Side-chain swaps in a minibinder against Fusobacterium Cas2

The surface covered by this binder is a stretch of beta strands, with neighboring loops and a helical segment, on the CRISPR-associated endoribonuclease Cas2 from Fusobacterium. It presents a mixture of nonpolar, polar and charged side chains.

The target sequence is: MNYLLSYDISNDKVRKKVFDYLFEKGFLRIQNSVFLGEIDTRKIDDILENICLIVDKKEDSIFCVPINKEDYDNIFNFGKNSDYNLYKDEVFYI

The starting binder is a helical protein of 92 residues: SYMQEYFKEQLRRRARERGISERNLQYALQLIDFAMRRLKRAGPDDEELSNAYQKINAAINGFSGSPLYLAFDVFIAVEEAEEAAAERRRRQ

The two are predicted to dock like this:
């Protein structure tokens, strides 16, 4: 299943741990705190639970939503024209 | 907040007008809740906040049912406000 994930984490060290963890799990960063990944549906819950164990449940938040395959594939065909410029992630430059 | 509820009401209206699924509407509503929390934490001044609200409103006006495309536009607006607020604080 394809997922869009974003986080808002206040502590810099925790934020880096979460980034490294998401990268290890196969997520690609498309904006500073925004990720796309094809993750097994059973594994996504474990990933989110592991992140929740290390974040501040009062101050931090995580947003994760499944994306249908058509929308996911259209990212590369559509070419999102944005000031963020996804060049640094290179996922959207084909 | 007033703007958060306003944005969510506009999303519900768009969903009715365009026949957007209840599932995708719920994702869009959660996206707004998340984005508004991020925006509030960034501590933008009135101008930075107004700019973000205009861009979020434009994104909602274009909402066709895809949570992904809505997220691109909304998160860009929030990230711009975060960067502006951080730079302003560095100058103070």
């Amino acid at each position: 299943m394809n997922y869009l994930l974003s986080y808002d984490i206040s502590n810099d060290k925790v934020r880096k741990k979460v980034f490294d963890y998401l990268f290890e799990k196969g997520f690609l960063r498309i904006q500073n705190s925004v990720f796309l990944g094809e993750i097994d549906t059973r594994k996504i819950d474990d990933i989110l639970e592991n992140i929740c164990l290390i974040v501040d449940k009062k101050e931090d938040s995580i947003f994760c939503v499944p994306i249908n395959k058509e929308d996911y594939d259209n990212i590369f065909n559509f070419g999102k024209n944005s000031d963020y410029n996804l060049y640094k992630d290179e996922v959207f430059y084909i | 907040s007033y703007m958060q509820e306003y944005f969510k009401e506009q999303l519900r209206r768009r969903a009715r007008e365009r026949g957007i699924s209840e599932r995708n509407l719920q994702y869009a509503l959660q996206l707004i809740d998340f984005a508004m929390r991020r925006l509030k934490r960034a501590g933008p001044d009135d101008e930075e906040l107004s700019n973000a609200y205009q861009k979020i409103n434009a994104a909602i006006n274009g909402f066709s049912g895809s949570p992904l495309y809505l997220a691109f536009d909304v998160f860009i607006a929030v990230e711009e406000a975060e960067e502006a607020a951080a730079e302003r604080r560095r100058r103070q």

All structures and outcomes here are computed, and none has been checked by experiment. Each mutant carries one swap in the binder and is compared with the incumbent, the best design so far, from which it is made.

What happens when Glu80Arg reverses a charge in helix 4 of the starting binder? Predicted binding is essentially unchanged. The model cannot place either version reliably on the target, so there are no contacts to compare, and the starting design remains the incumbent.

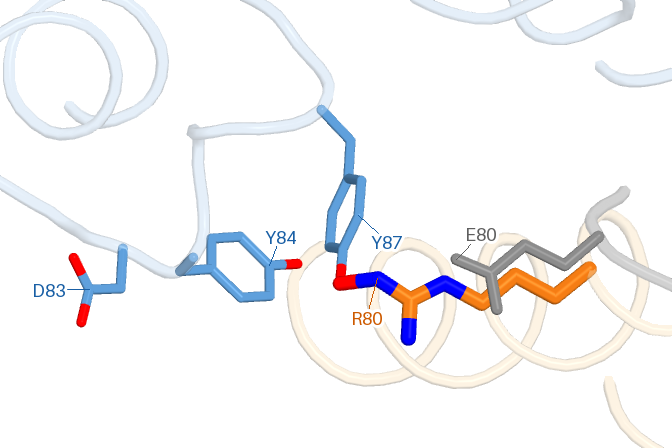
Glu80Arg is shown with the old side chain in gray, the new one in orange, and target Asp83, Tyr84 and Tyr87 in blue. Throughout, dashed lines are the polar contacts of just the one model drawn; the description keeps to bonds found in a majority of the models.

How does the binder fare with Tyr69Phe, which removes a hydroxyl from helix 4? It performs about as well as the incumbent in silico. Its placement is still uncertain, so the tie says little about the hydroxyl, and Tyr69 stays.

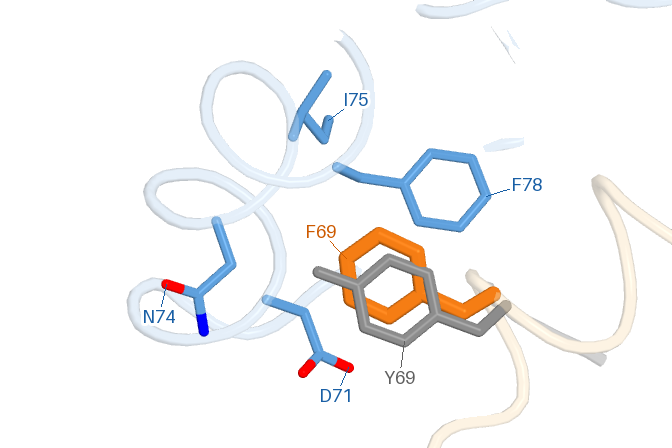
Tyr69Phe is shown with target Asp71, Asn74, Ile75 and Phe78.

What comes of Tyr27Thr, which trades a ring in helix 2 for a short, branched side chain? The mutant is a poorer predicted binder and is set aside. Threonine offers less surface and is not a strong helix former, but without a dependable pose any explanation is tentative.

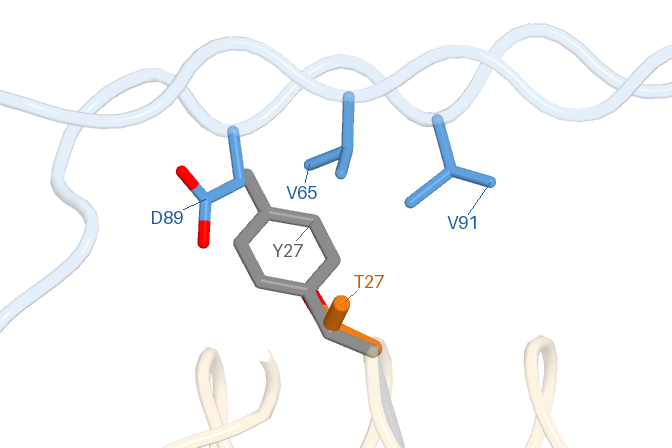
Tyr27Thr is shown with target Val65, Asp89 and Val91, the old binder laid onto the new pose.

What is the effect of adding a hydroxyl to helix 2 through Phe34Tyr? Predicted binding is reduced, so Phe34 stays. Burying a hydroxyl without a partner can be costly, although neither design docks clearly enough to show whether that happens here.

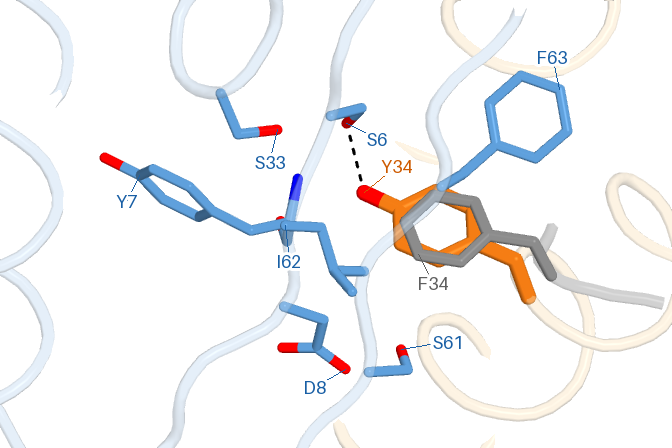
Phe34Tyr is shown with target Ser6, Tyr7, Asp8, Ser33, Ser61, Ile62 and Phe63.

How does the charge reversal Glu79Arg, in helix 4, compare with the incumbent? It underperforms in silico and is dropped. Both poses are uncertain, so contacts cannot explain the decline.

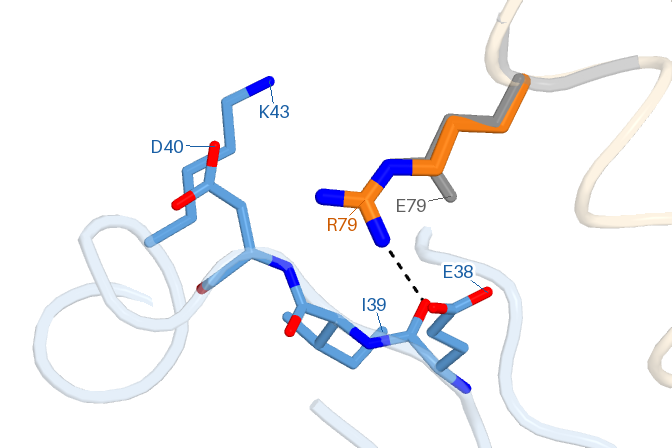
Glu79Arg is shown with target Glu38, Ile39, Asp40 and Lys43, the old binder laid onto the new pose.

What follows when Phe75Leu replaces a ring in helix 4 with a smaller nonpolar side chain? The mutant is a better predicted binder and becomes the incumbent. The binder now takes up a credible position, with Leu75 lightly brushing Leu4, Ser6 and Val34 on the target's strands. Since these contacts are faint, the benefit may come from removing a ring too bulky to let the helix settle.

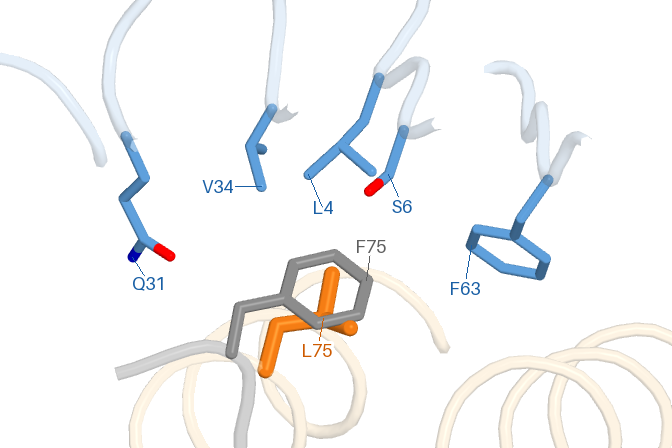
Phe75Leu is shown with target Leu4, Ser6, Gln31, Val34 and Phe63.

What does Pro67Val do at the beginning of helix 4? Predicted binding is greatly improved, and the swap is carried forward. Proline rests against target Val65, whereas valine only grazes it. The gains appear elsewhere: binder Arg37 forms a hydrogen bond to target Ser61, and binder Leu75 now sits firmly against target Val34. Lifting proline's backbone constraint plausibly lets both contacting helices seat better.

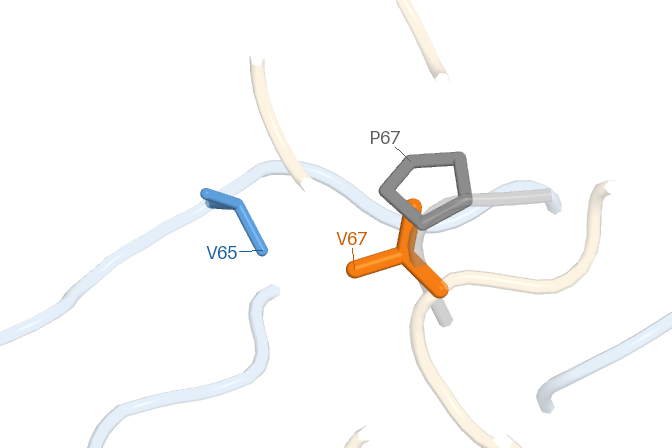
Pro67Val is shown with target Val65.

How does the model respond to Arg23Lys, which exchanges one basic residue for another in helix 2? It finds the mutant about as likely to bind as the incumbent, which keeps its place. Arginine just reaches target Pro66, and lysine has no lasting contact, suggesting that this position has little to lose.

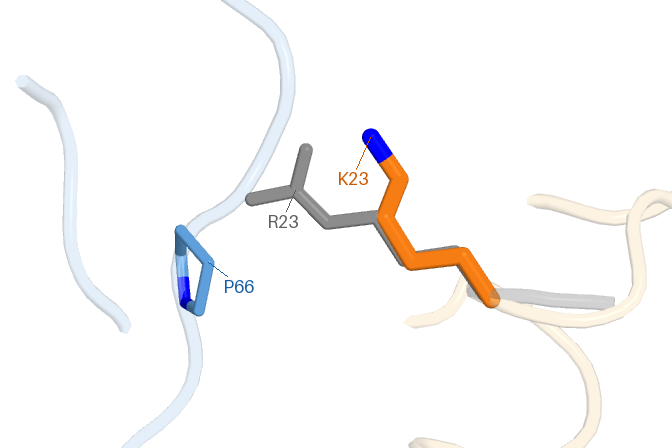
Arg23Lys is shown with target Pro66.

What results from trimming a helix 4 side chain with Ile76Ala? The mutant outperforms the incumbent in silico and replaces it. Isoleucine lies against target Gln31, while alanine scarcely meets it, and binder Gln30 also loses its packing against target Phe63. These losses do not explain the gain. Alanine's strong preference for helices, or relief of crowding, could be responsible.

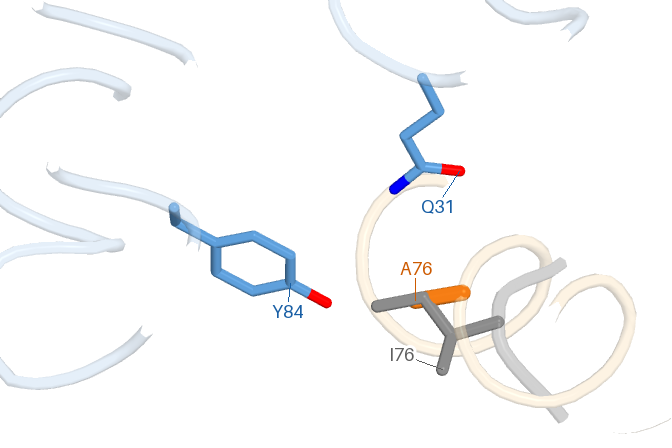
Ile76Ala is shown with target Gln31 and Tyr84.

Where does Phe34Ile, an aromatic-to-aliphatic swap in helix 2, leave the design? It is far less likely to bind, by the model, and the swap is rejected. In the incumbent, Phe34 nestles against target Ser6, Tyr7 and Asp8 on one strand and Ser61, Ile62 and Phe63 on another. With isoleucine, the binder no longer docks reliably. Nonpolar character alone seems insufficient to replace a broad, flat ring.

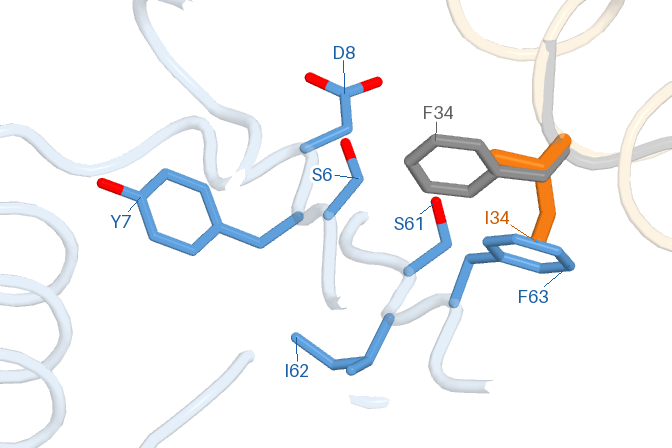
Phe34Ile is shown with target Ser6 to Asp8 and Ser61 to Phe63, the mutant laid onto the earlier design's pose.

What does Tyr69Phe do when made in the current incumbent? Predicted binding is again about level, and tyrosine is retained. Tyrosine contacts target Ile75, and phenylalanine contacts both Ile75 and Asn74 of that helical segment, while binder Phe34 loses touch with target Asp8. Either ring appears to serve, with little contribution from the hydroxyl.

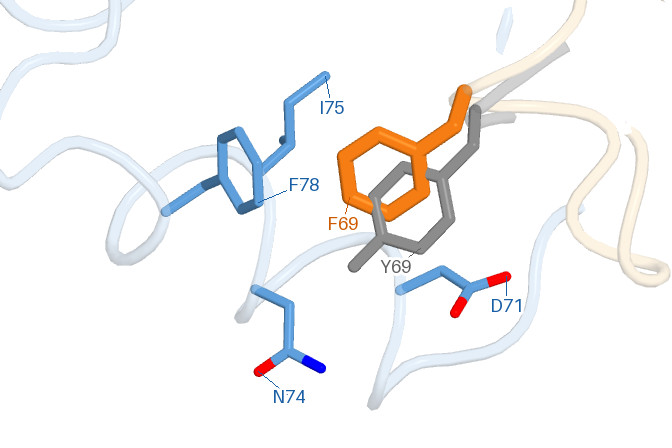
Tyr69Phe is shown with target Asp71, Asn74, Ile75 and Phe78.

What happens when Leu75Asn puts a polar side chain of similar size into helix 4? The swap is predicted to destabilize the complex severely, so Leu75 stays. Asparagine still lies against target Val34, although binder Phe72 loses its contact with target Tyr84. The likely cost is pressing an amide against a nonpolar side chain that cannot hydrogen bond with it. Together with the earlier phenylalanine, this suggests that position 75 needs both moderate size and nonpolar character.

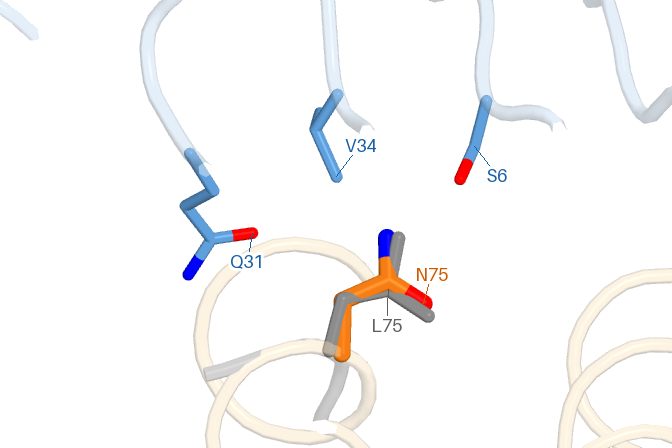
Leu75Asn is shown with target Ser6, Gln31 and Val34.

How does Phe72Leu, one turn earlier in helix 4, turn out? The mutant is more likely to bind, by the model, and takes over as incumbent. Both residues make a backbone hydrogen bond with target Gln31, but the packing partner changes from target Tyr84 to target Ile30. Leucine's branched side chain may fit this aliphatic strand residue better than the ring does.

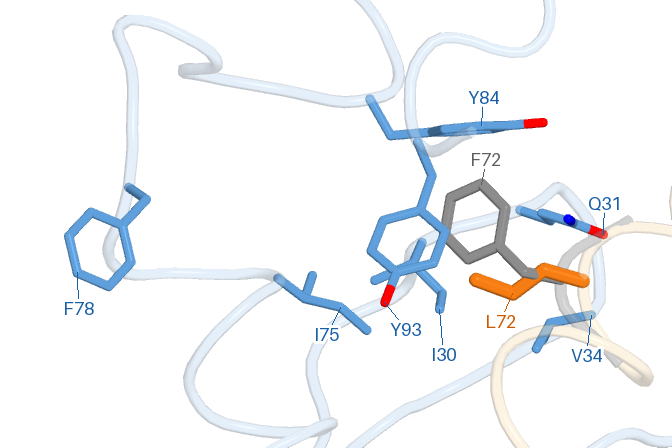
Phe72Leu is shown with target Ile30, Gln31, Val34, Ile75, Phe78, Tyr84 and Tyr93.

What is the result of Arg37Lys in helix 2? The two designs are roughly tied in silico, and Arg37 stays. Arginine hydrogen bonds to the backbone of target loop residues Lys58, Glu59 and Asp60, as well as to target Ser61. Lysine keeps only the bond to Ser61. That bond and a positive charge near the acidic loop residues may be enough.

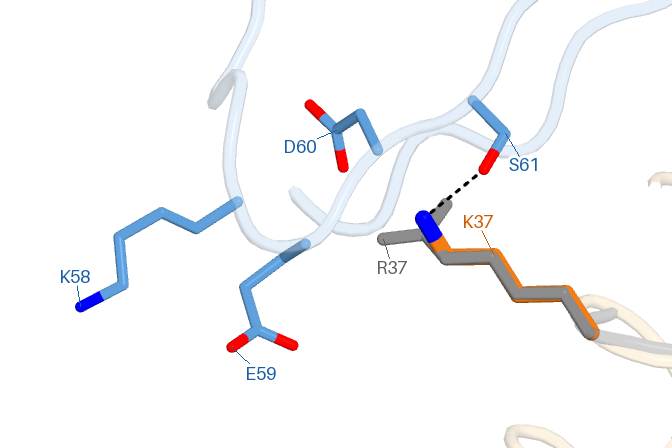
Arg37Lys is shown with target Lys58, Glu59, Asp60 and Ser61.

What comes of Phe34Gly, which removes a helix 2 side chain altogether? The mutant is a much poorer predicted binder and is discarded. The ring's packing against target Ser6, Tyr7, Ser61, Ile62 and Phe63 is gone, and the pose becomes uncertain. Glycine may also loosen the helix, but the setbacks with isoleucine and tyrosine point to a specific preference for a plain aromatic ring.

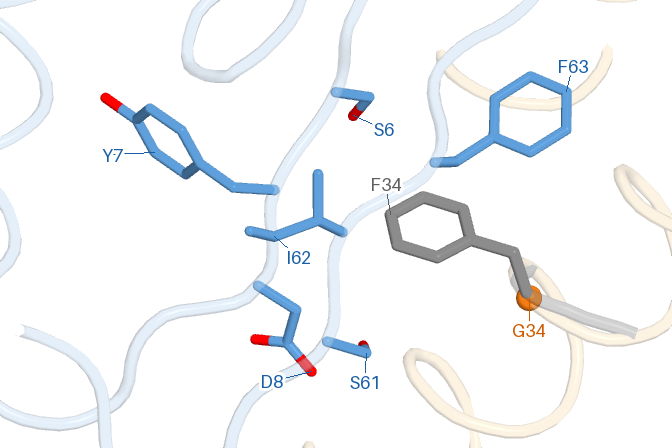
Phe34Gly is shown with target Ser6 to Asp8 and Ser61 to Phe63, the mutant laid onto the earlier design's pose.

How does the design fare with Tyr27Leu in helix 2? Predicted binding is reduced, and the incumbent stands. Tyrosine covers target Val65 and Pro66, whereas leucine reaches only Val65. A new hydrogen bond from binder Arg38 to target Ser6 does not make up the difference. Aromatic rings often stack well on proline, so losing that contact is a reasonable explanation.

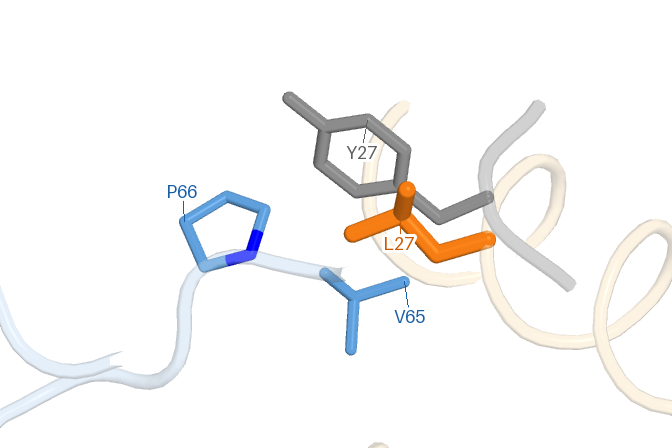
Tyr27Leu is shown with target Val65 and Pro66.

What does Tyr27Phe do at the same position? Predicted binding is effectively unchanged, and the swap is not adopted. Phenylalanine lies against target Val65 and Pro66 just as tyrosine does. Since threonine and leucine both fall short, the ring appears to matter more than the hydroxyl.

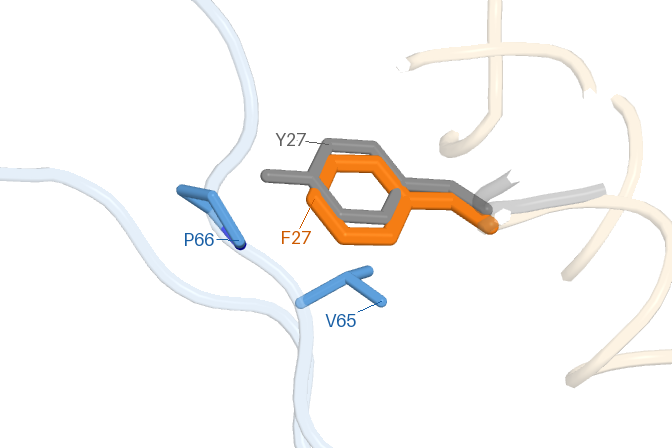
Tyr27Phe is shown with target Val65 and Pro66.

The best design overall combines Phe75Leu, Pro67Val, Ile76Ala and Phe72Leu. It is a far better predicted binder than the starting design, and its interface is modelled with confidence.

Its sequence is: SYMQEYFKEQLRRRARERGISERNLQYALQLIDFAMRRLKRAGPDDEELSNAYQKINAAINGFSGSVLYLALDVLAAVEEAEEAAAERRRRQ

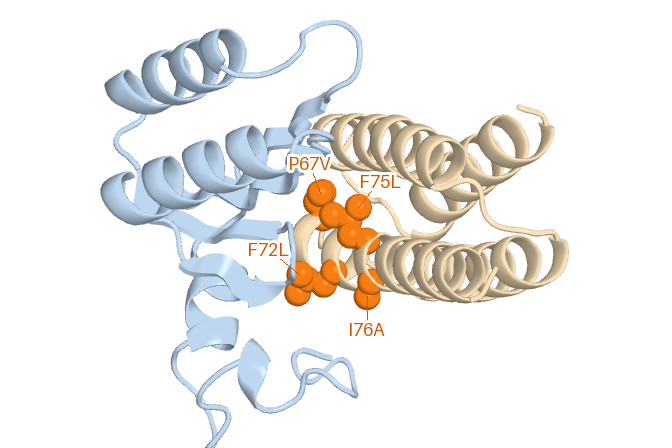
The whole final complex is shown with the target in pale blue, the binder in pale orange, and the side chains that differ from the start as orange spheres.

Against this target, the predictions favor aromatic rings on binder helix 2. Position 34 wants phenylalanine, spanning the target strands around Ser6 and Phe63, and position 27 takes tyrosine or phenylalanine over target Val65 and Pro66. Arginine or lysine serves at position 37, beside target Ser61. In the final model, binder Leu31 also meets target Phe63, and binder Arg41 forms salt bridges with target Asp8 and Glu59, though no swap tests either.

On helix 4, the predictions favor compact nonpolar side chains: leucine at 72 against target Ile30, leucine at 75 against target Val34, and, with only light contact, valine at 67 and alanine at 76. Either tyrosine or phenylalanine suits position 69, and the untested binder Leu68 adds packing against target Ile67, Asp71 and Ile75. The binder choices they disfavor most are isoleucine or glycine at 34, asparagine at 75 and proline at 67. Less severe penalties come with tyrosine at 34, loss of the ring at 27, phenylalanine at 72 or 75, and isoleucine at 76.